# Side Chain by Side Chain: A Nanobody Against Nup98-Nup96

Our target was the peptidase S59 domain of the Drosophila melanogaster nuclear pore complex protein Nup98-Nup96.

Target sequence: RVGYYTIPSLDDLRSYLAEDGSCVVPNFTVGREGYGNVFFGKEMDVAGLNLDEIVHFRNKEIIIYPDDENKPPIGQGLNRDAQVTLDQVWPLDKTKHEAIKDPQRLLEMDWEGKLRRVCDKNDTRFIEYRPETGSWVFRVKHF

Starting nanobody, numbered sequentially along the chain: ELQLVESGGGLVQAGGSLTVSCAASGFTISKTSIGWSRQAPGKERELVAGITVKGTTNYADTVKGRFTISRDNAKNTLYLQMNSLKPEDTAMYYCARISRGKIGLEARDYWGQGTQVTVSG

A model of the two together, with the target as the first chain:
């Protein structure tokens, strides 16, 4: 899929492939350029995962396992503790129908405070907001 | 619009039974993992019972053997049968989707208002 990437890259994943067919990778990341990424900090077996079916970045959102019937138990596959970064998350100027990207305006309206409240409402843990890229970083226990 | 409305809470004596229910609208409960959480004053919410899309149930250790989760797909309603109630079960009981679905800027309404269960005695 266009704009999607992994770290390690798909080519580099071959160096982690064991003879039994497992592929245990530390610090695995799946992302979409311009949208965000999801980072898994512990070693995990990524063999057999269909990332195109599992991971979906949309504007200002992520979906992991869109079909609940295919979602593994918590702690298996990608349904685990992860750090999510969503890029280009700016408030909308309703008058101009444009994103508000000015860092001073973002501070005046307390945009980070709004994102912290959304994290609380979604039962996620706020990490940081980088106004320059609109990057909203938070941690989830599962998907 | 998505809504979850809990009902059936009340005051019950220790050793008694109570059934709470959760009417869902705006989505189909058979197509998502859904469950019951409770929150006592000064404590964090805990998941007490869940049911998956495939019908697999799970329970917190503190309620196993006493509580039964079920759903009526025709009425789009989730139930929690609570037997052998203890004062420690006193809490606000909430139903909620267990699966996160979309995670992002728009807040989702994944908790209802709750229904109070008070066990005396």
């Amino acid at each position: 899929r266009v704009g999607y990437y992994t770290i390690p890259s798909l080519d580099d994943l071959r160096s982690y492939l064991a003879e039994d067919g497992s592929c245990v990778v530390p610090n695995f990341t799946v992302g979409r350029e311009g949208y965000g990424n999801v980072f898994f900090g512990k070693e995990m077996d990524v063999a057999g995962l269909n990332l195109d079916e599992i991971v979906h970045f949309r504007n200002k959102e992520i979906i992991i396992y869109p079909d609940d019937e295919n979602k593994p138990p918590i702690g298996q596959g990608l349904n685990r503790d992860a750090q999510v970064t969503l890029d280009q998350v700016w408030p909308l100027d309703k008058t101009k129908h444009e994103a508000i990207k000015d860092p001073q305006r973002l501070l005046e309206m307390d945009w980070e405070g709004k994102l912290r409240r959304v994290c609380d409402k979604n039962d996620t843990r706020f990490i940081e907001y980088r106004p320059e890229t609109g990057s909203w970083v938070f941690r989830v226990k599962h998907f | 619009e998505l809504q979850l409305v809990e009902s059936g809470g009340g005051l019950v004596q220790a050793g008694g039974s109570l059934t709470v229910s959760c009417a869902a609208s705006g989505f189909t409960i058979s197509k998502t993992s859904i469950g019951w959480s409770r929150q006592a004053p000064g404590k964090e919410r805990e998941l007490v019972a869940g049911i998956t899309v495939k019908g697999t149930t799970n329970y917190a250790d503190t309620v196993k053997g006493r509580f039964t989760i079920s759903r009526d797909n025709a009425k789009n309603t989730l139930y929690l049968q609570m037997n052998s109630l203890k004062p420690e079960d006193t809490a606000m009981y909430y139903c909620a989707r267990i699966s996160r679905g979309k995670i992002g800027l728009e807040a989702r309404d994944y908790w209802g208002q709750g229904t109070q269960v008070t066990v005396s005695g």

Every structure and binding effect here was computed, and none was measured.

## 1. G104Y

We began in the binder's CDR3 with G104Y. The starting design, our initial template, had no reliable pose, so the glycine's contacts were unknown. Introducing tyrosine gave us a decline in predicted binding. The mutant could not be placed reliably either, leaving no contacts to explain the result.

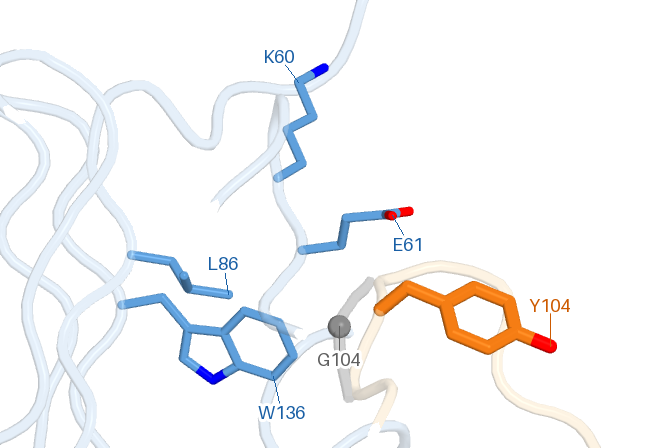
G104Y, with the old residue in gray, the new one in orange, and target K60, E61, L86 and W136 in blue. Dashes in these pictures mark polar contacts in a single prediction; the discussion ignores those that don't recur across predictions.

## 2. T32I

T32I replaced a CDR1 threonine whose partners were likewise unknown. Think of this one as neutral for predicted binding. The pose remained uncertain, and we kept the template.

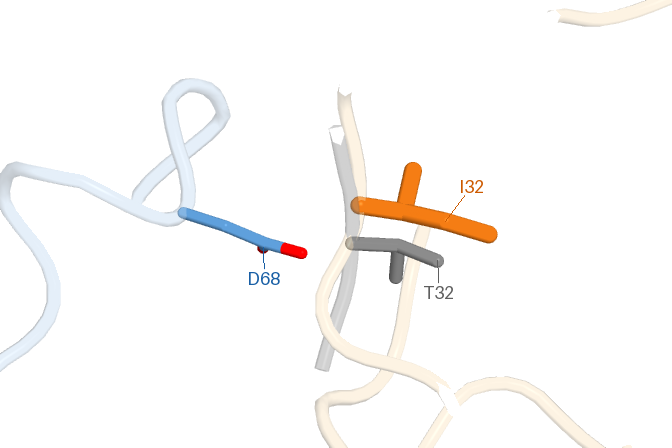
T32I, shown with target D68.

## 3. D109F

Back in CDR3, D109F exchanged an aspartate, also without assignable contacts, for an aromatic ring. With it in place, the target was predicted to be engaged better than by the template.

Now we had a credible pose. F109 lay against target N122, D123 and H142 and made a backbone hydrogen bond to N122. The ring may have supplied packing surface while removing a negative charge near target D123. This mutant became the template.

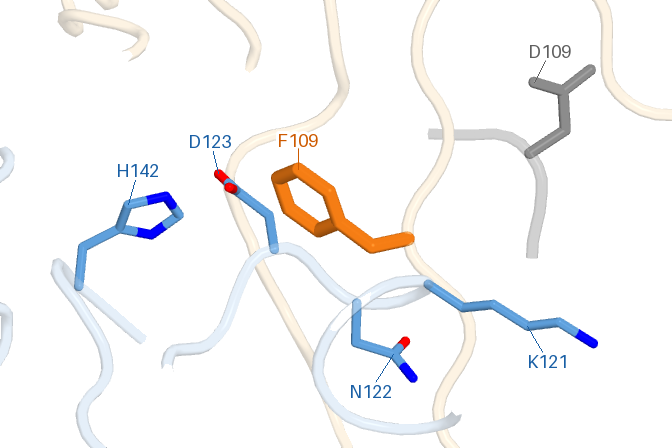
D109F with target K121, N122, D123 and H142, the old binder superimposed on the new pose.

## 4. T56E

In CDR2, T56E altered a threonine that rested on target P73. This variant probably bound much more strongly, according to the prediction.

Yet glutamate simply touched the same proline, with no new salt bridge, so the contacts did not explain a gain this large. We carried T56E forward, making the template D109F+T56E.

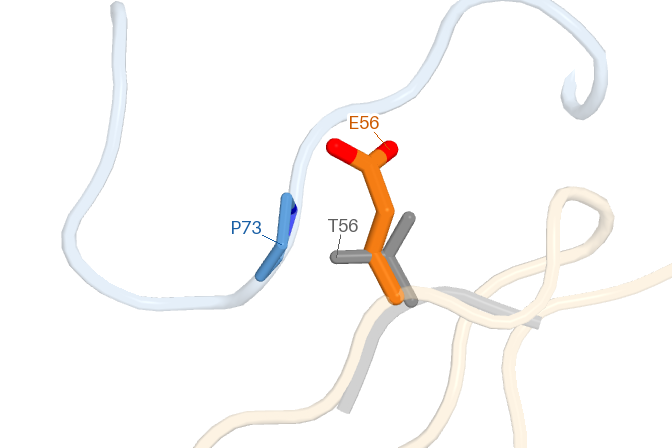
T56E, shown with target P73.

## 5. I103M

I103M changed a CDR3 residue that paired its backbone with target I62 and nestled against I62, F138 and F143. Predicted binding afterward was far worse than the template's.

Methionine kept those contacts and reached target V140, as did binder R100. Binder E44 gained a salt bridge to target K141, while binder R108 approached the like-charged target K121. Perhaps this hydrophobic patch preferred a stiff, branched side chain, and the repulsion may have added to the cost.

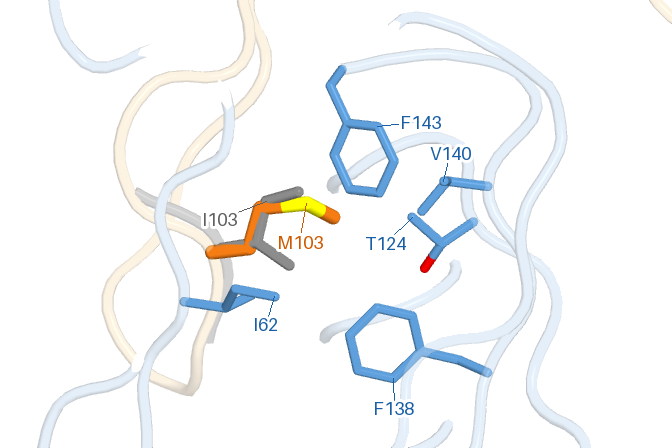
I103M among target I62, T124, F138, V140 and F143.

## 6. S99F

S99F replaced a CDR3 serine that hydrogen-bonded to target D68 and K71 and also leaned on K71. The computed verdict was sharply reduced binding.

No dependable pose remained. Phenylalanine had no hydroxyl to offer those charged partners, and its bulk probably fitted poorly.

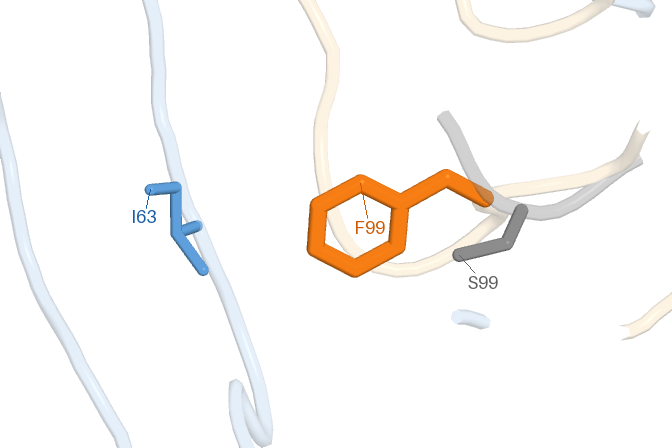
S99F with target I63, the old binder superimposed on the new pose.

## 7. A107G

A107G removed the methyl group of a CDR3 alanine whose backbone hydrogen-bonded to target N122. Introducing glycine gave us a steep decline in predicted binding.

The pose again became uncertain. Glycine could in principle make the same backbone bond, so extra flexibility in the loop seemed the likelier cause.

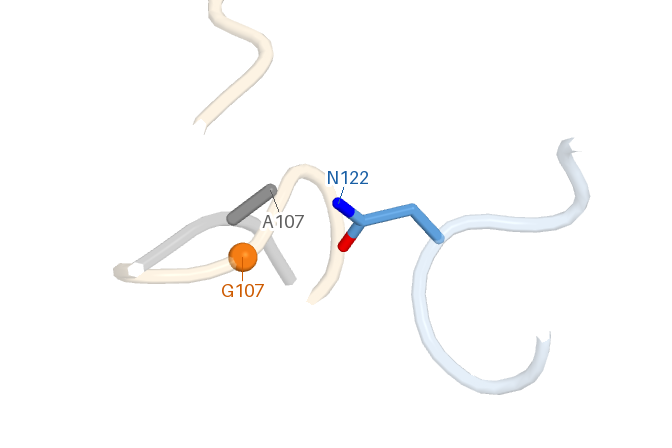
A107G, shown with target N122.

## 8. L105I

L105I moved the branch point of a CDR3 side chain that sat against target V89, W111 and W136. Think of it as a neutral substitution for modelled binding.

Isoleucine retained those partners and added target L115, while binder R108 lost its backbone hydrogen bond to target N122. The patch apparently accepted either hydrophobic shape. The template kept leucine.

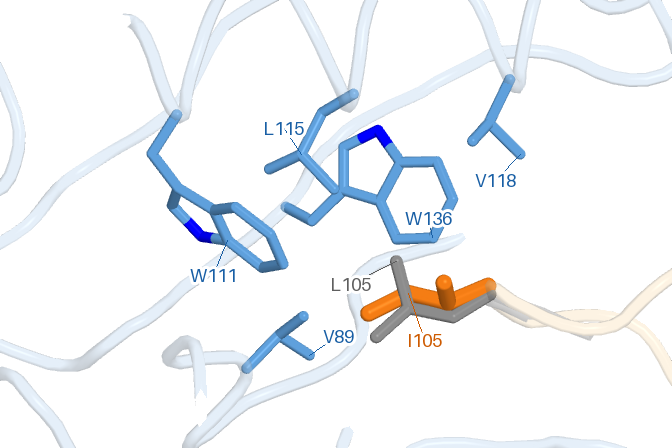
L105I among target V89, W111, L115, V118 and W136.

## 9. I98N

I98N put an amide where a CDR3 isoleucine touched target I74 and H142 and made a backbone hydrogen bond to H142. With asparagine in place, predicted engagement was worse than with the template.

Those contacts survived. Elsewhere, binder L47 picked up target K141, and binder S99 stopped leaning on target K71. A polar amide was probably more costly to shield from water here than a hydrocarbon.

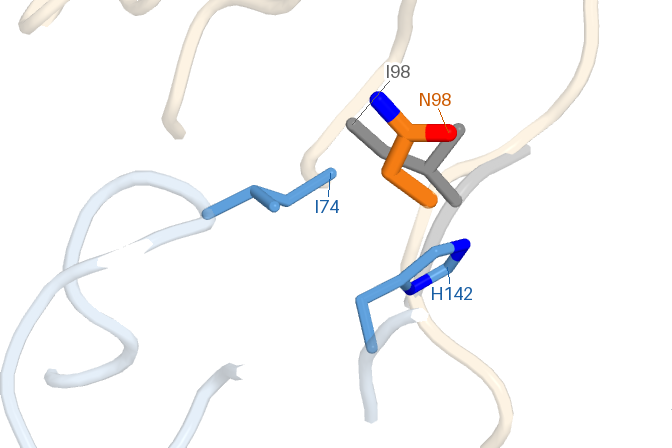
I98N, shown with target I74 and H142.

## 10. T52M

T52M lengthened another CDR2 residue that rested on target P73. This variant was expected to bind much less strongly.

Methionine still touched the proline, and binder S33 gained a backbone hydrogen bond to target D68. But binder L47, S99 and R100 lost their packing against target I74, K71 and H142, respectively, and binder R108 neared the positive target K121. The longer chain may have nudged the whole interface out of position.

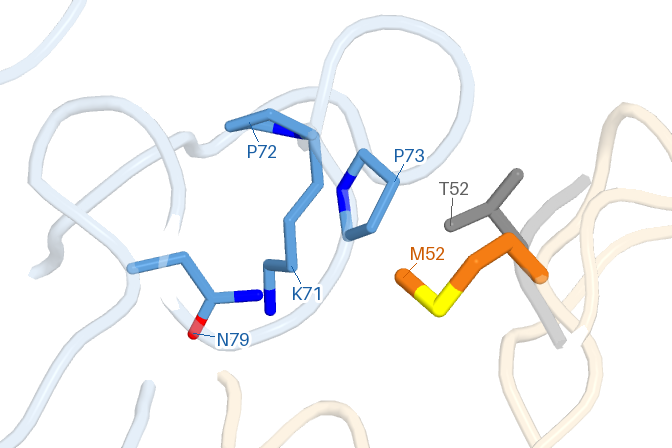
T52M with target K71, P72, P73 and N79.

## 11. T52D

T52D swapped that same threonine, beside target P73, for a short acid. Modelled binding after the substitution was far worse than the template's.

This mutant had no trustworthy pose to inspect. Taken with methionine, it suggested that the position needed something both compact and uncharged.

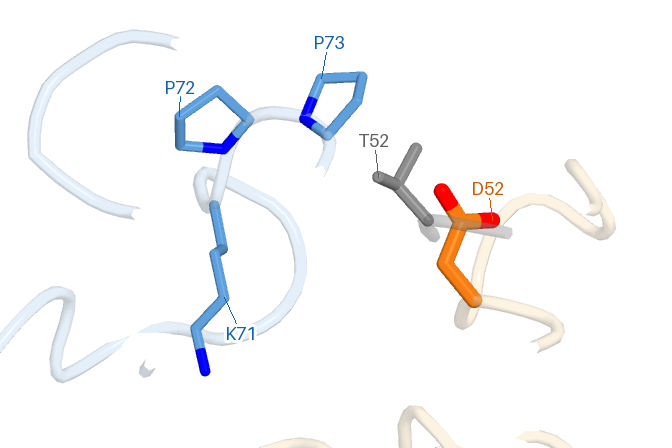
T52D with target K71, P72 and P73.

## 12. L105P

L105P took us back to the leucine against target V89, W111 and W136. The predicted verdict was reduced binding.

Proline kept target V89 and W136 but traded W111 for K60. Binder R100 lost its backbone pairing with target F143, and binder I98 and K102 lost packing against target H142 and I63, respectively. Proline probably filled the patch less well and bent the surrounding loop.

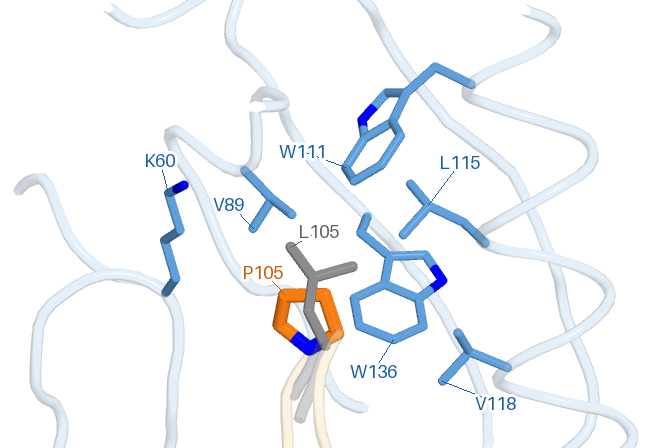
L105P among target K60, V89, W111, L115, V118 and W136.

## 13. I98L

I98L reshaped the isoleucine that touched target I74 and H142. Introducing leucine gave us an improvement in predicted binding.

Leucine kept the packing and backbone bond with target H142 but let go of I74. Binder S99 lost its packing against target K71, and binder A107 its backbone bond to target N122. These losses hardly explained a gain, though leucine may have sat with less strain while staying hydrophobic. This mutant became the template.

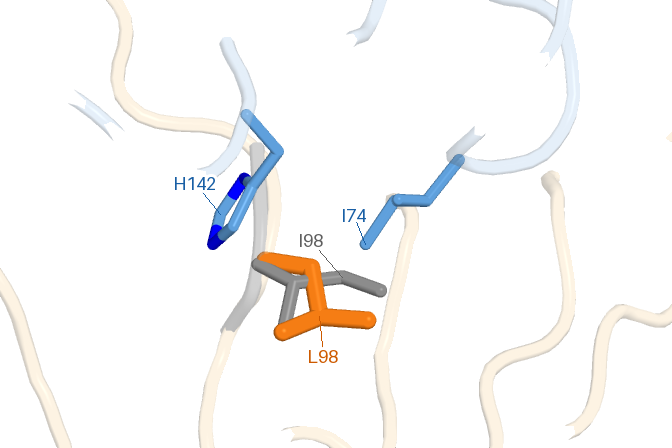
I98L, shown with target I74 and H142.

## 14. L105I

L105I came up again on the new template, where leucine still met target V89, W111 and W136. Think of it, once more, as neutral for predicted binding.

Isoleucine again added target L115. Binder E44 formed a salt bridge with target R125, while binder K102 approached the like-charged target R58. Binder R108 lost its backbone bond to target N122, and binder F109 its contact with target H142. Gains and losses may have cancelled, and leucine stayed.

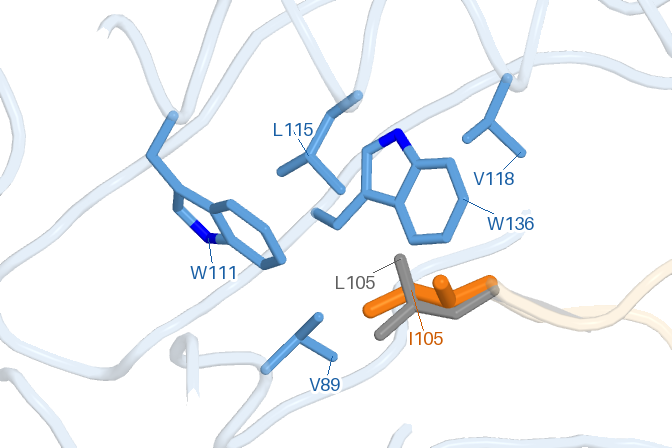
L105I on the template carrying I98L, with target V89, W111, L115, V118 and W136.

## What the predictions favored

The best design was T56E+I98L+D109F, with a confidently modelled interface and far better predicted binding than the start.

Final sequence: ELQLVESGGGLVQAGGSLTVSCAASGFTISKTSIGWSRQAPGKERELVAGITVKGETNYADTVKGRFTISRDNAKNTLYLQMNSLKPEDTAMYYCARLSRGKIGLEARFYWGQGTQVTVSG

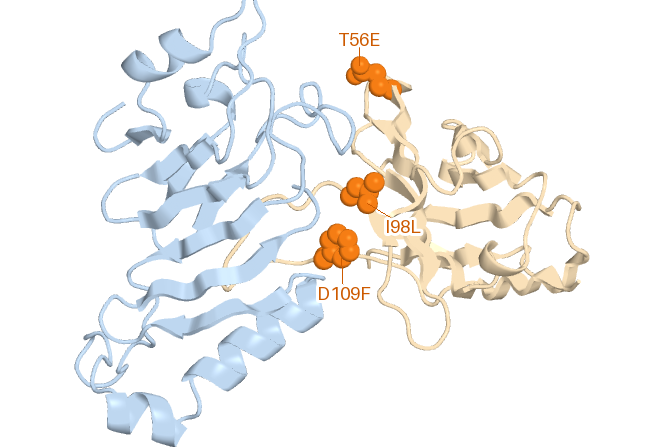
The final complex, with the target in pale blue, the binder in pale orange and side chains that differ from the start as orange spheres.

So what did this target want? CDR3 carried most of the interface, and there the predictions favored particular hydrophobic shapes: leucine at 98 against target H142, isoleucine at 103 against I62, F138 and F143, leucine or isoleucine at 105 against V89, W111 and W136, and phenylalanine at 109 beside N122, D123 and H142. They also favored a small, hydrogen-bonding serine at 99, while binder R100 and I103 paired their backbones with the target's. In CDR2, around target P73, they preferred threonine at 52 and glutamate at 56.

They argued against length or negative charge at binder position 52, an amide at 98, a large ring at 99, methionine at 103, proline at 105, glycine at 107 and, in the starting design at least, tyrosine at 104. A well-fitting side chain appeared to matter more than added contacts.